Biochemist: The target is a helix-turn-helix transcriptional regulator from Sphingomonas, with this sequence: MVNFPRQQEDFVTLSEREREVLQCIAGGLSSKQCAQQLGIAPRTVERHVENLRNKLNAKNKPHLVAKALAGGHL

The starting antibody Fv is: VH: EVQLQESGPSLVKPSQTLSLTCSVTGDSISLNTWNWIRKFPGNKLEYMGYIFVRGIKSYNPSLESRISITRDTSKNQYYLQLNSVTTEDTATYFCARNLNMSTLGYWGQGTTLTVSS VL: QAVVTQESALTTSPGETVTLTCRSSTGAITEDHYANWVQEKPDHLFTGLIGGTSNRVPGVPARFSGSLIGDKAALTITGAQTEDEAIYFCALRFSGLWVFGGGTKLTVL

Backbone model:
Amino acid sequence: MVNFPRQQEDFVTLSEREREVLQCIAGGLSSKQCAQQLGIAPRTVERHVENLRNKLNAKNKPHLVAKALAGGHL
Amino acid sequence: EVQLQESGPSLVKPSQTLSLTCSVTGDSISLNTWNWIRKFPGNKLEYMGYIFVRGIKSYNPSLESRISITRDTSKNQYYLQLNSVTTEDTATYFCARNLNMSTLGYWGQGTTLTVSS
Amino acid sequence: QAVVTQESALTTSPGETVTLTCRSSTGAITEDHYANWVQEKPDHLFTGLIGGTSNRVPGVPARFSGSLIGDKAALTITGAQTEDEAIYFCALRFSGLWVFGGGTKLTVL
Repeated sequence: MVNFPRQQEDFVTLSEREREVLQCIAGGLSSKQCAQQLGIAPRTVERHVENLRNKLNAKNKPHLVAKALAGGHL
Repeated sequence: EVQLQESGPSLVKPSQTLSLTCSVTGDSISLNTWNWIRKFPGNKLEYMGYIFVRGIKSYNPSLESRISITRDTSKNQYYLQLNSVTTEDTATYFCARNLNMSTLGYWGQGTTLTVSS
Repeated sequence: QAVVTQESALTTSPGETVTLTCRSSTGAITEDHYANWVQEKPDHLFTGLIGGTSNRVPGVPARFSGSLIGDKAALTITGAQTEDEAIYFCALRFSGLWVFGGGTKLTVL
């Protein structure tokens, strides 16, 4: 068996802020609760959620969490 | 005012399990990030891992096969368990709480644990 | 594994401005590394000073400031005081986990 190196696109790189937002979502926190944990505005949390959904090709928050688990981001 | 206090044995024999407690006052451990960090002889610090909201955790990969971080929210305590210790696990162990997720703001006073026959 | 490097020791005098640096083996330090500075004084007294590159922890004196300078993170002490004699560790965030530097012993005399 020949092992091929993983393509760059097989590993989506999350910023540390995106990782934190993802953990908050996986923890069941609302955008407001997540904002409090991160020390940022709720609107900024919502922007990060949108960016995460785009990066992981997810339709909604439950789908985002499922994609993140499959991708090893949680 | 948040305070963290480490407690546990000061001596553990090789191959045993190290178990430490962090007792927290002035804040609830059900929120925020609660960390374990250790300092080896020679001033080297190693981040061990954390426990977050609803028990979400992450561990340093170098320890992942041996480490467990847990909590008891009713006692406002969180715990470190490290299996199969060797003399290389001799260190001062600290619990710490993030100010926010980007800042290791509040530290306990540390507890020194020696692994020796 | 990332290696985080700091000066082993620096000497300054009261009233002087001193800058401690932190370098990553992975390349330039960015805001996404959440550079932290932590002070250790005798009896294992650890105090968080700076997180997220430049955000001072409440209660930390204003003479402590954090920044990015070139590829490095920096802790600047403007008007150093004798009680600032301590070991200073930087920590950088990589994939949700912290990596500490070796610490800088600051002597103030």

Structural biologist: All structures and binding outcomes here come from computed models of the complex, with nothing measured.

Biochemist: Numbering runs sequentially along each chain, with H: for heavy, L: for light and no prefix for the target. What does F to V at position H:52 do? The ring rests against Q23 and C24.

Structural biologist: Predicted affinity decreases sharply, and the variant has no reliable docking arrangement. Valine is probably too short to cover that stretch of target helix.

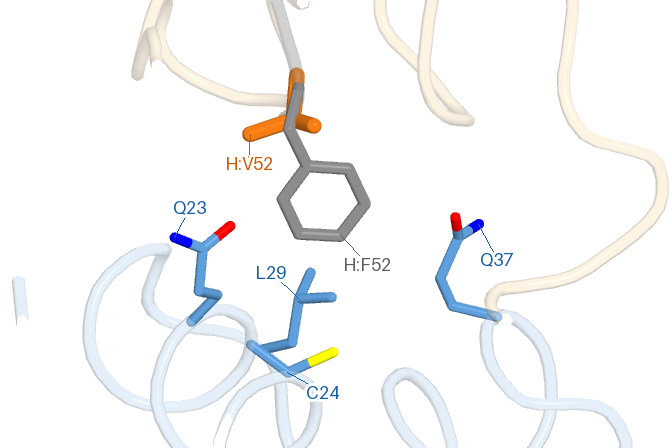
F to V at position H:52, overlaid on the baseline pose, with the old side chain gray, the new one orange and target Q23, C24, L29 and Q37 blue. Each close-up shows one of several predicted models, with close polar atoms joined by dashes; some don't hold up in repeat predictions, and the text doesn't count them.

Biochemist: H:N32 makes a backbone hydrogen bond to Q37. What about N to D at position H:32?

Structural biologist: Predicted affinity is essentially unchanged, so the baseline stays. Aspartate also hydrogen-bonds to Q37. Elsewhere, H:M101 gains contact with C24 while L:D32 lets go of S15 and E16, changes that may offset each other.

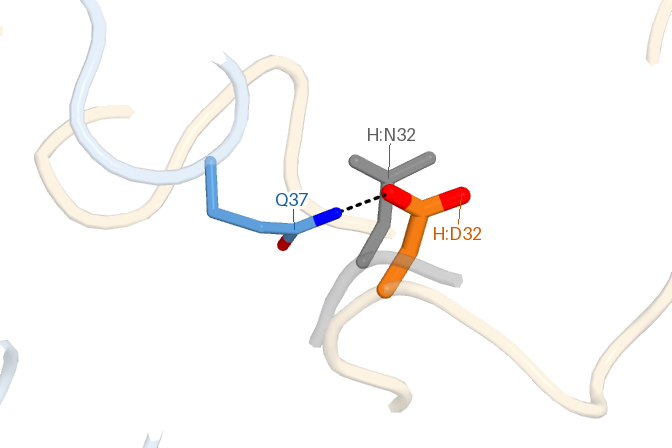
N to D at position H:32, beside target Q37.

Biochemist: And N to V at position H:100, where the asparagine only grazes Q37 and L38?

Structural biologist: That swap is predicted to impair binding severely, and no convincing complex emerges. Such faint contacts don't explain the loss, though the position may need a polar group.

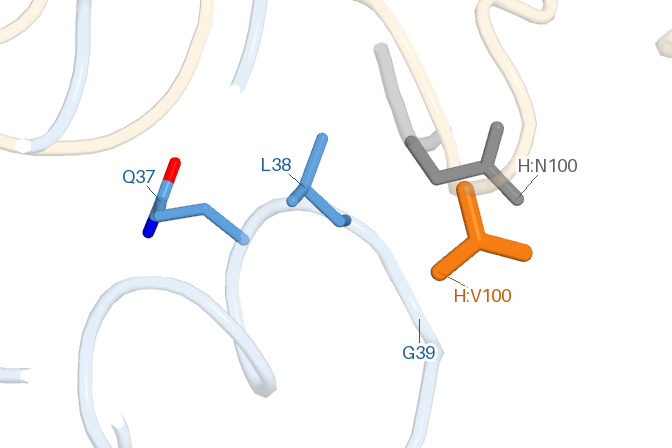
N to V at position H:100, overlaid on the baseline pose near target Q37, L38 and G39.

Biochemist: L:S95 hydrogen-bonds to E16 through its backbone. How does S to R at position L:95 fare?

Structural biologist: It is predicted to improve binding, and this variant becomes the baseline. L:R95 keeps the same backbone bond, so direct contacts don't account for the gain. Extra positive charge near the acidic E16 might help.

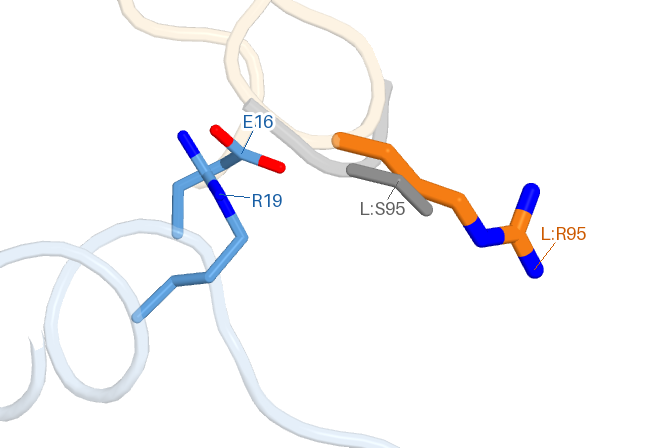
S to R at position L:95, with target E16 and R19.

Biochemist: L:D32 lies against S15 and E16 and hydrogen-bonds to the E16 backbone. What happens with D to R at position L:32?

Structural biologist: Predicted affinity decreases steeply, and the binder's placement becomes uncertain. E16 sits at the start of a helix, where exposed backbone NH groups tend to welcome a carboxylate. A long, positive arginine presumably suits that spot poorly.

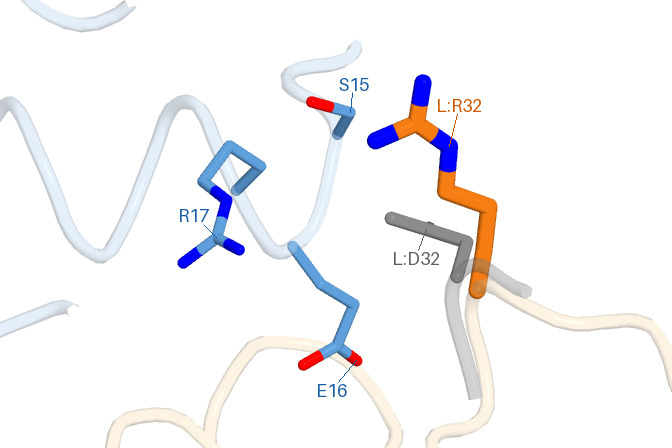
D to R at position L:32, with target S15, E16 and R17.

Biochemist: What about M to H at position H:101? The methionine nestles against E20, Q37 and L38, and its backbone hydrogen-bonds to that of Q37.

Structural biologist: Histidine is predicted to impair binding greatly, leaving no dependable view of its contacts. A rigid, polar ring probably cannot fit where the flexible, hydrophobic methionine does.

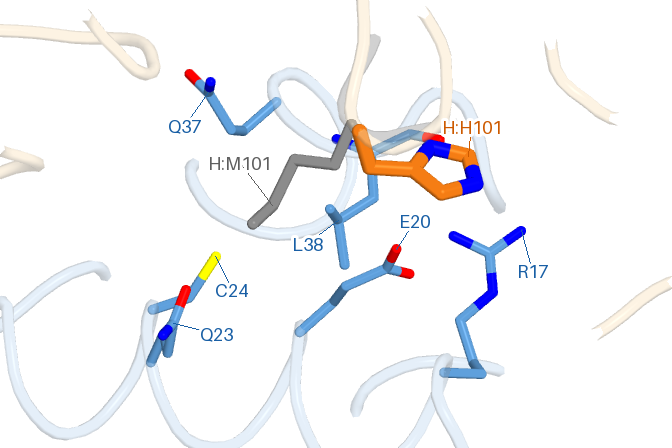
M to H at position H:101, among target residues including E20, C24, Q37 and L38.

Biochemist: L:Y34 leans on E16 and E20, with hydrogen bonds to E20 and to the side chain and backbone of R17. What does Y to W at position L:34 give?

Structural biologist: A large decrease in predicted affinity, with no well-defined binding mode. The bulkier indole may crowd the helix and fail to present a hydrogen-bond donor to E20.

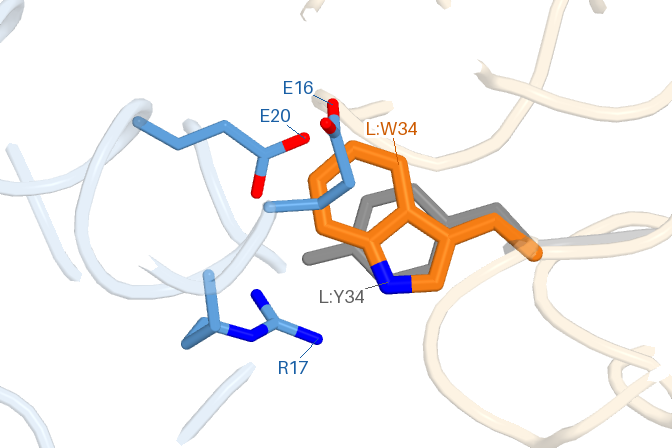
Y to W at position L:34, overlaid on the baseline pose near target E16, R17 and E20.

Biochemist: And V to L at position H:53, where valine sits against G27 and L29?

Structural biologist: The swap is predicted to impair binding markedly, and the variant cannot be placed with confidence. Both residues are hydrophobic, so shape is the likely issue: leucine reaches farther and may not fit at the end of this helix.

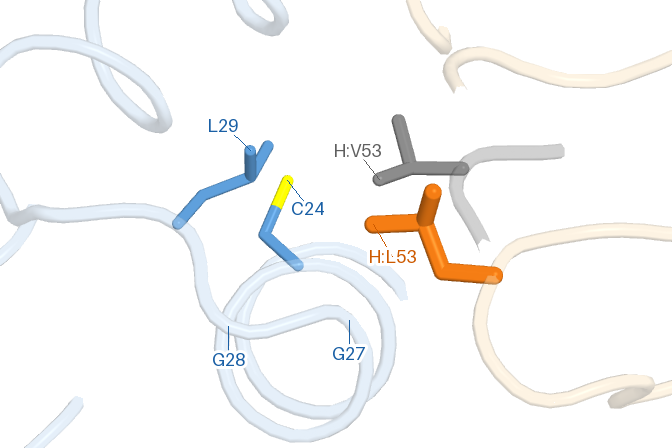
V to L at position H:53, with target C24, G27, G28 and L29.

Biochemist: How about D to N at position L:32? The aspartate still touches S15 and E16 and bonds to the E16 backbone.

Structural biologist: Predicted affinity decreases a great deal. Asparagine hardly reaches E16, and hydrogen bonds from H:Y50 to Q23 and from L:Y34 to the R17 side chain disappear. Since the size is nearly unchanged, the negative charge seems to matter.

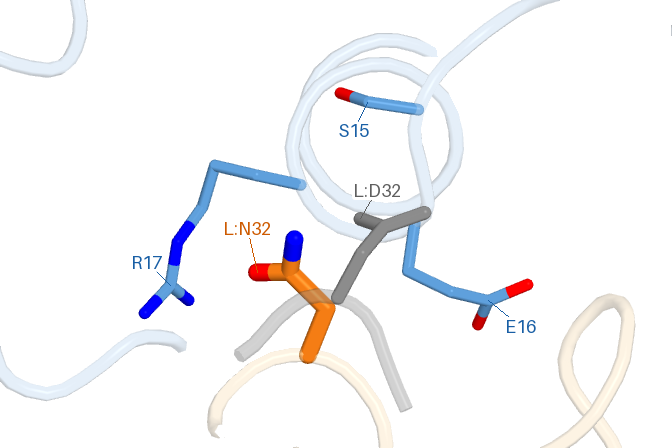
D to N at position L:32, with target S15, E16 and R17.

Biochemist: In this baseline, H:N100 just brushes Q37, L38 and G39. What follows from N to T at position H:100?

Structural biologist: Predicted affinity increases, and H:T100 joins L:R95 in the baseline. Threonine settles against L38. Valine has almost the same shape yet fares far worse, which suggests that the hydroxyl matters alongside the packing.

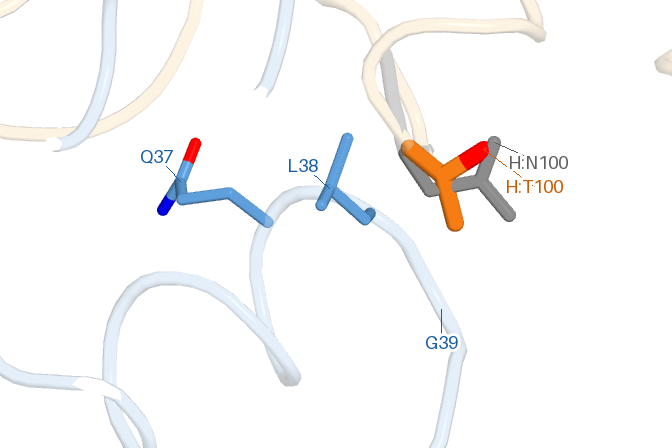
N to T at position H:100, with target Q37, L38 and G39.

Biochemist: With that threonine in place, L:D32 has the same contacts with S15 and E16. What does D to N at position L:32 do here?

Structural biologist: It is predicted to impair binding. Asparagine again makes only glancing contact with E16, and L:Y34 loses its bond to the R17 backbone. L:R95 no longer sits close to the similarly charged R19, but any relief apparently cannot make up for the missing carboxylate.

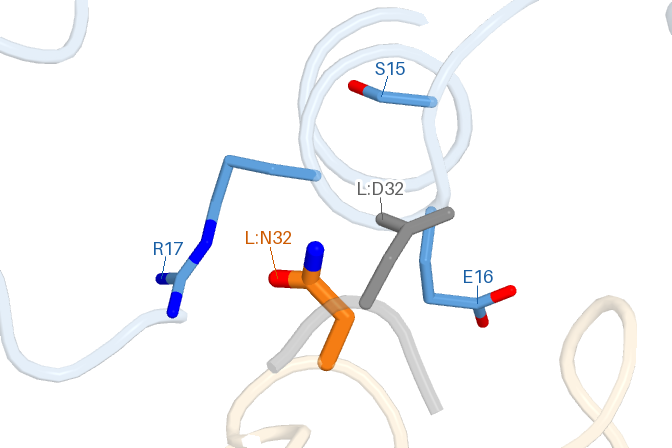
D to N at position L:32, near target S15, E16 and R17.

Biochemist: H:S102 scarcely meets E20. What about S to D at position H:102?

Structural biologist: Predicted affinity decreases. The aspartate forms a salt bridge with R17, but L:D32 loses its hold on S15 and E16. That shift, or placing an acid near E20, may cost more than the bridge provides.

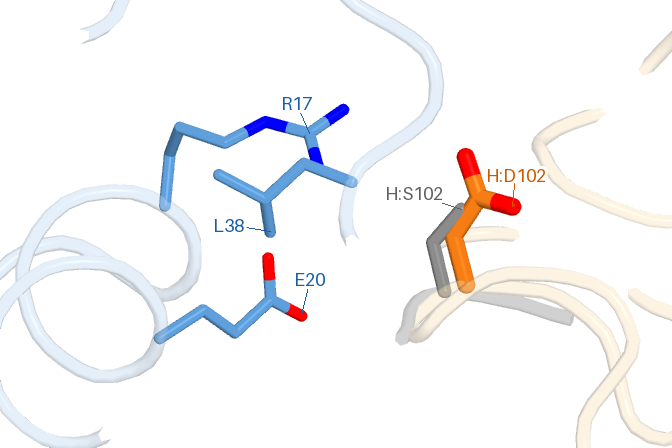
S to D at position H:102, with target R17, E20 and L38.

Biochemist: And Y to Q at position L:34? The tyrosine contacts E16 and E20 and hydrogen-bonds to R17 and E20.

Structural biologist: This swap is predicted to improve binding and is carried into the baseline. Glutamine retains only the hydrogen bond to E20. Meanwhile, H:M101 reaches C24 and the H:S102 backbone bonds to E20, although L:R93 loses its salt bridge with E16 and L:D32 comes near that residue's negative charge. A slimmer donor may let the heavy-chain loop settle closer, which would also fit the tryptophan result.

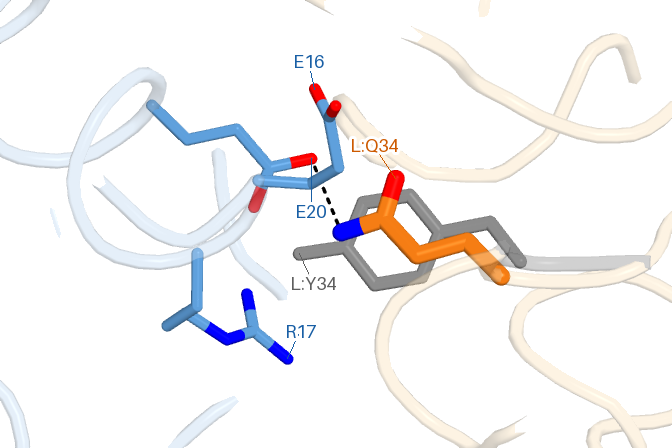
Y to Q at position L:34, with target E16, R17 and E20.

Biochemist: H:N32 now hydrogen-bonds to Q37 through its side chain. How does N to D at position H:32 compare on this baseline?

Structural biologist: Predicted affinity holds about steady, and asparagine stays. Aspartate preserves the bond to Q37, so hydrogen bonding seems more important here than charge.

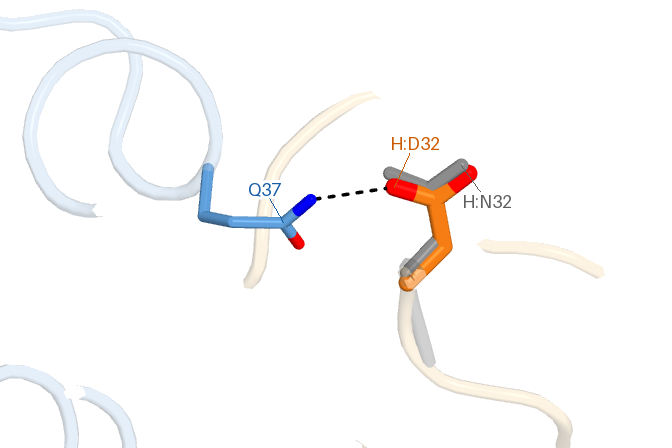
N to D at position H:32, with target Q37.

Biochemist: L:D32 still touches S15 and E16 and bonds to the E16 backbone, now with the two acids close together. What does D to N at position L:32 do in this setting?

Structural biologist: It is predicted to impair binding severely, and no trustworthy arrangement of the complex appears. The carboxylate's fit at the start of the helix probably outweighs any repulsion from E16.

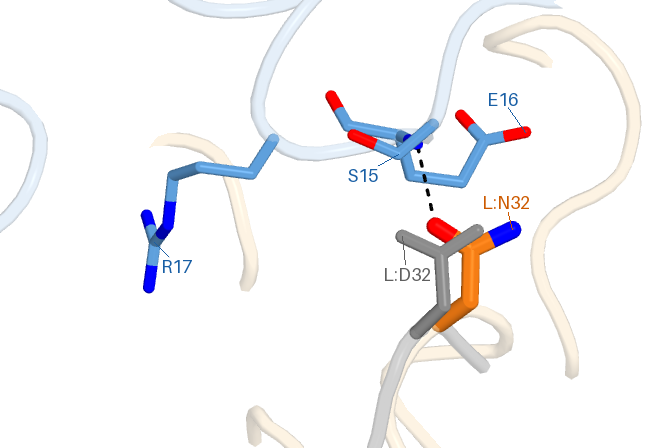
D to N at position L:32, beside target S15, E16 and R17.

Biochemist: What about N to L at position H:32, where the asparagine hydrogen-bonds to Q37?

Structural biologist: Leucine decreases predicted affinity. It bonds to Q37 only through its backbone, and H:F52 loses contact with Q37. A polar side chain may help hold that glutamine against the ring.

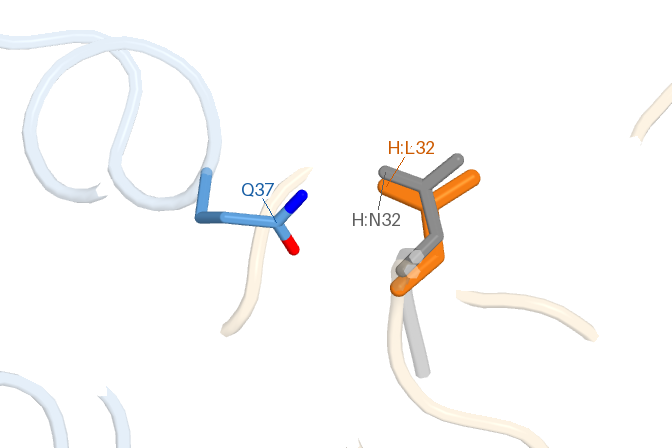
N to L at position H:32, with target Q37.

Biochemist: And D to F at position L:32, replacing the aspartate that meets S15 and E16 and bonds to the E16 backbone?

Structural biologist: Predicted affinity decreases drastically, with no credible docking to inspect. The phenyl ring cannot take over that hydrogen bond, and like arginine and asparagine it lacks the negative charge this position appears to need.

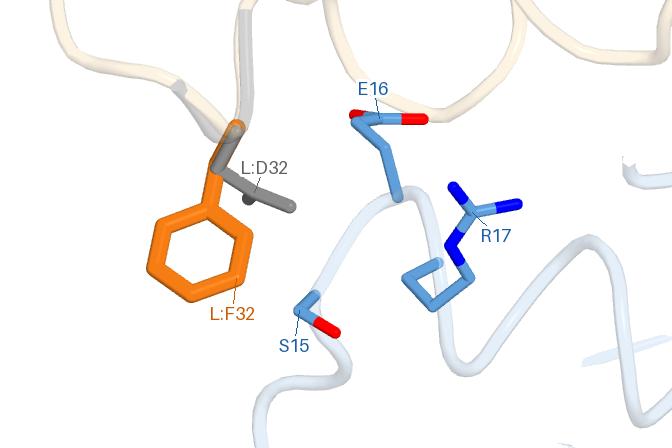
D to F at position L:32, overlaid on the baseline pose near target S15, E16 and R17.

Biochemist: Which design comes out best overall?

Structural biologist: The one combining S to R at position L:95, N to T at position H:100 and Y to Q at position L:34. Together these swaps are predicted to improve binding greatly over the start, and the interface is modelled with confidence. Its sequence is: VH: EVQLQESGPSLVKPSQTLSLTCSVTGDSISLNTWNWIRKFPGNKLEYMGYIFVRGIKSYNPSLESRISITRDTSKNQYYLQLNSVTTEDTATYFCARNLTMSTLGYWGQGTTLTVSS VL: QAVVTQESALTTSPGETVTLTCRSSTGAITEDHQANWVQEKPDHLFTGLIGGTSNRVPGVPARFSGSLIGDKAALTITGAQTEDEAIYFCALRFRGLWVFGGGTKLTVL

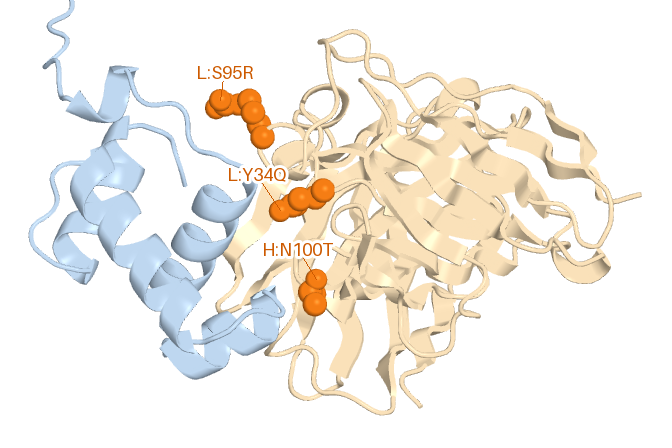
The whole final complex, with the target pale blue, the binder pale orange and the side chains that differ from the start as orange spheres.

Biochemist: So what does this target want from a binder?

Structural biologist: On the heavy chain, the predictions favor closely fitted hydrophobic groups: aromatic H:F52 against Q23, C24 and Q37, compact H:V53 against G27 and L29, and flexible H:M101 among E20, C24, Q37 and L38. Beside them, they favor small, polar H:T100 on L38 and asparagine or aspartate at H:32 to bond with Q37. H:Y50, H:R54 and H:I56 add contacts along Q23, A26 and G27, though no variant tests them.

On the light chain, they favor aspartate at L:32 for the E16 backbone, a slim donor such as L:Q34 for E20, and arginine at L:95, which ends up against R19 despite their like charges. The backbones of L:R95 and L:G96 bond to E16, while L:R93 forms a salt bridge with E20.

The predictions argue against shrinking H:F52, adding bulk at H:53 or L:34, putting histidine at H:101 or an acid at H:102, using purely hydrophobic side chains at H:32 or H:100, and removing the carboxylate of L:D32.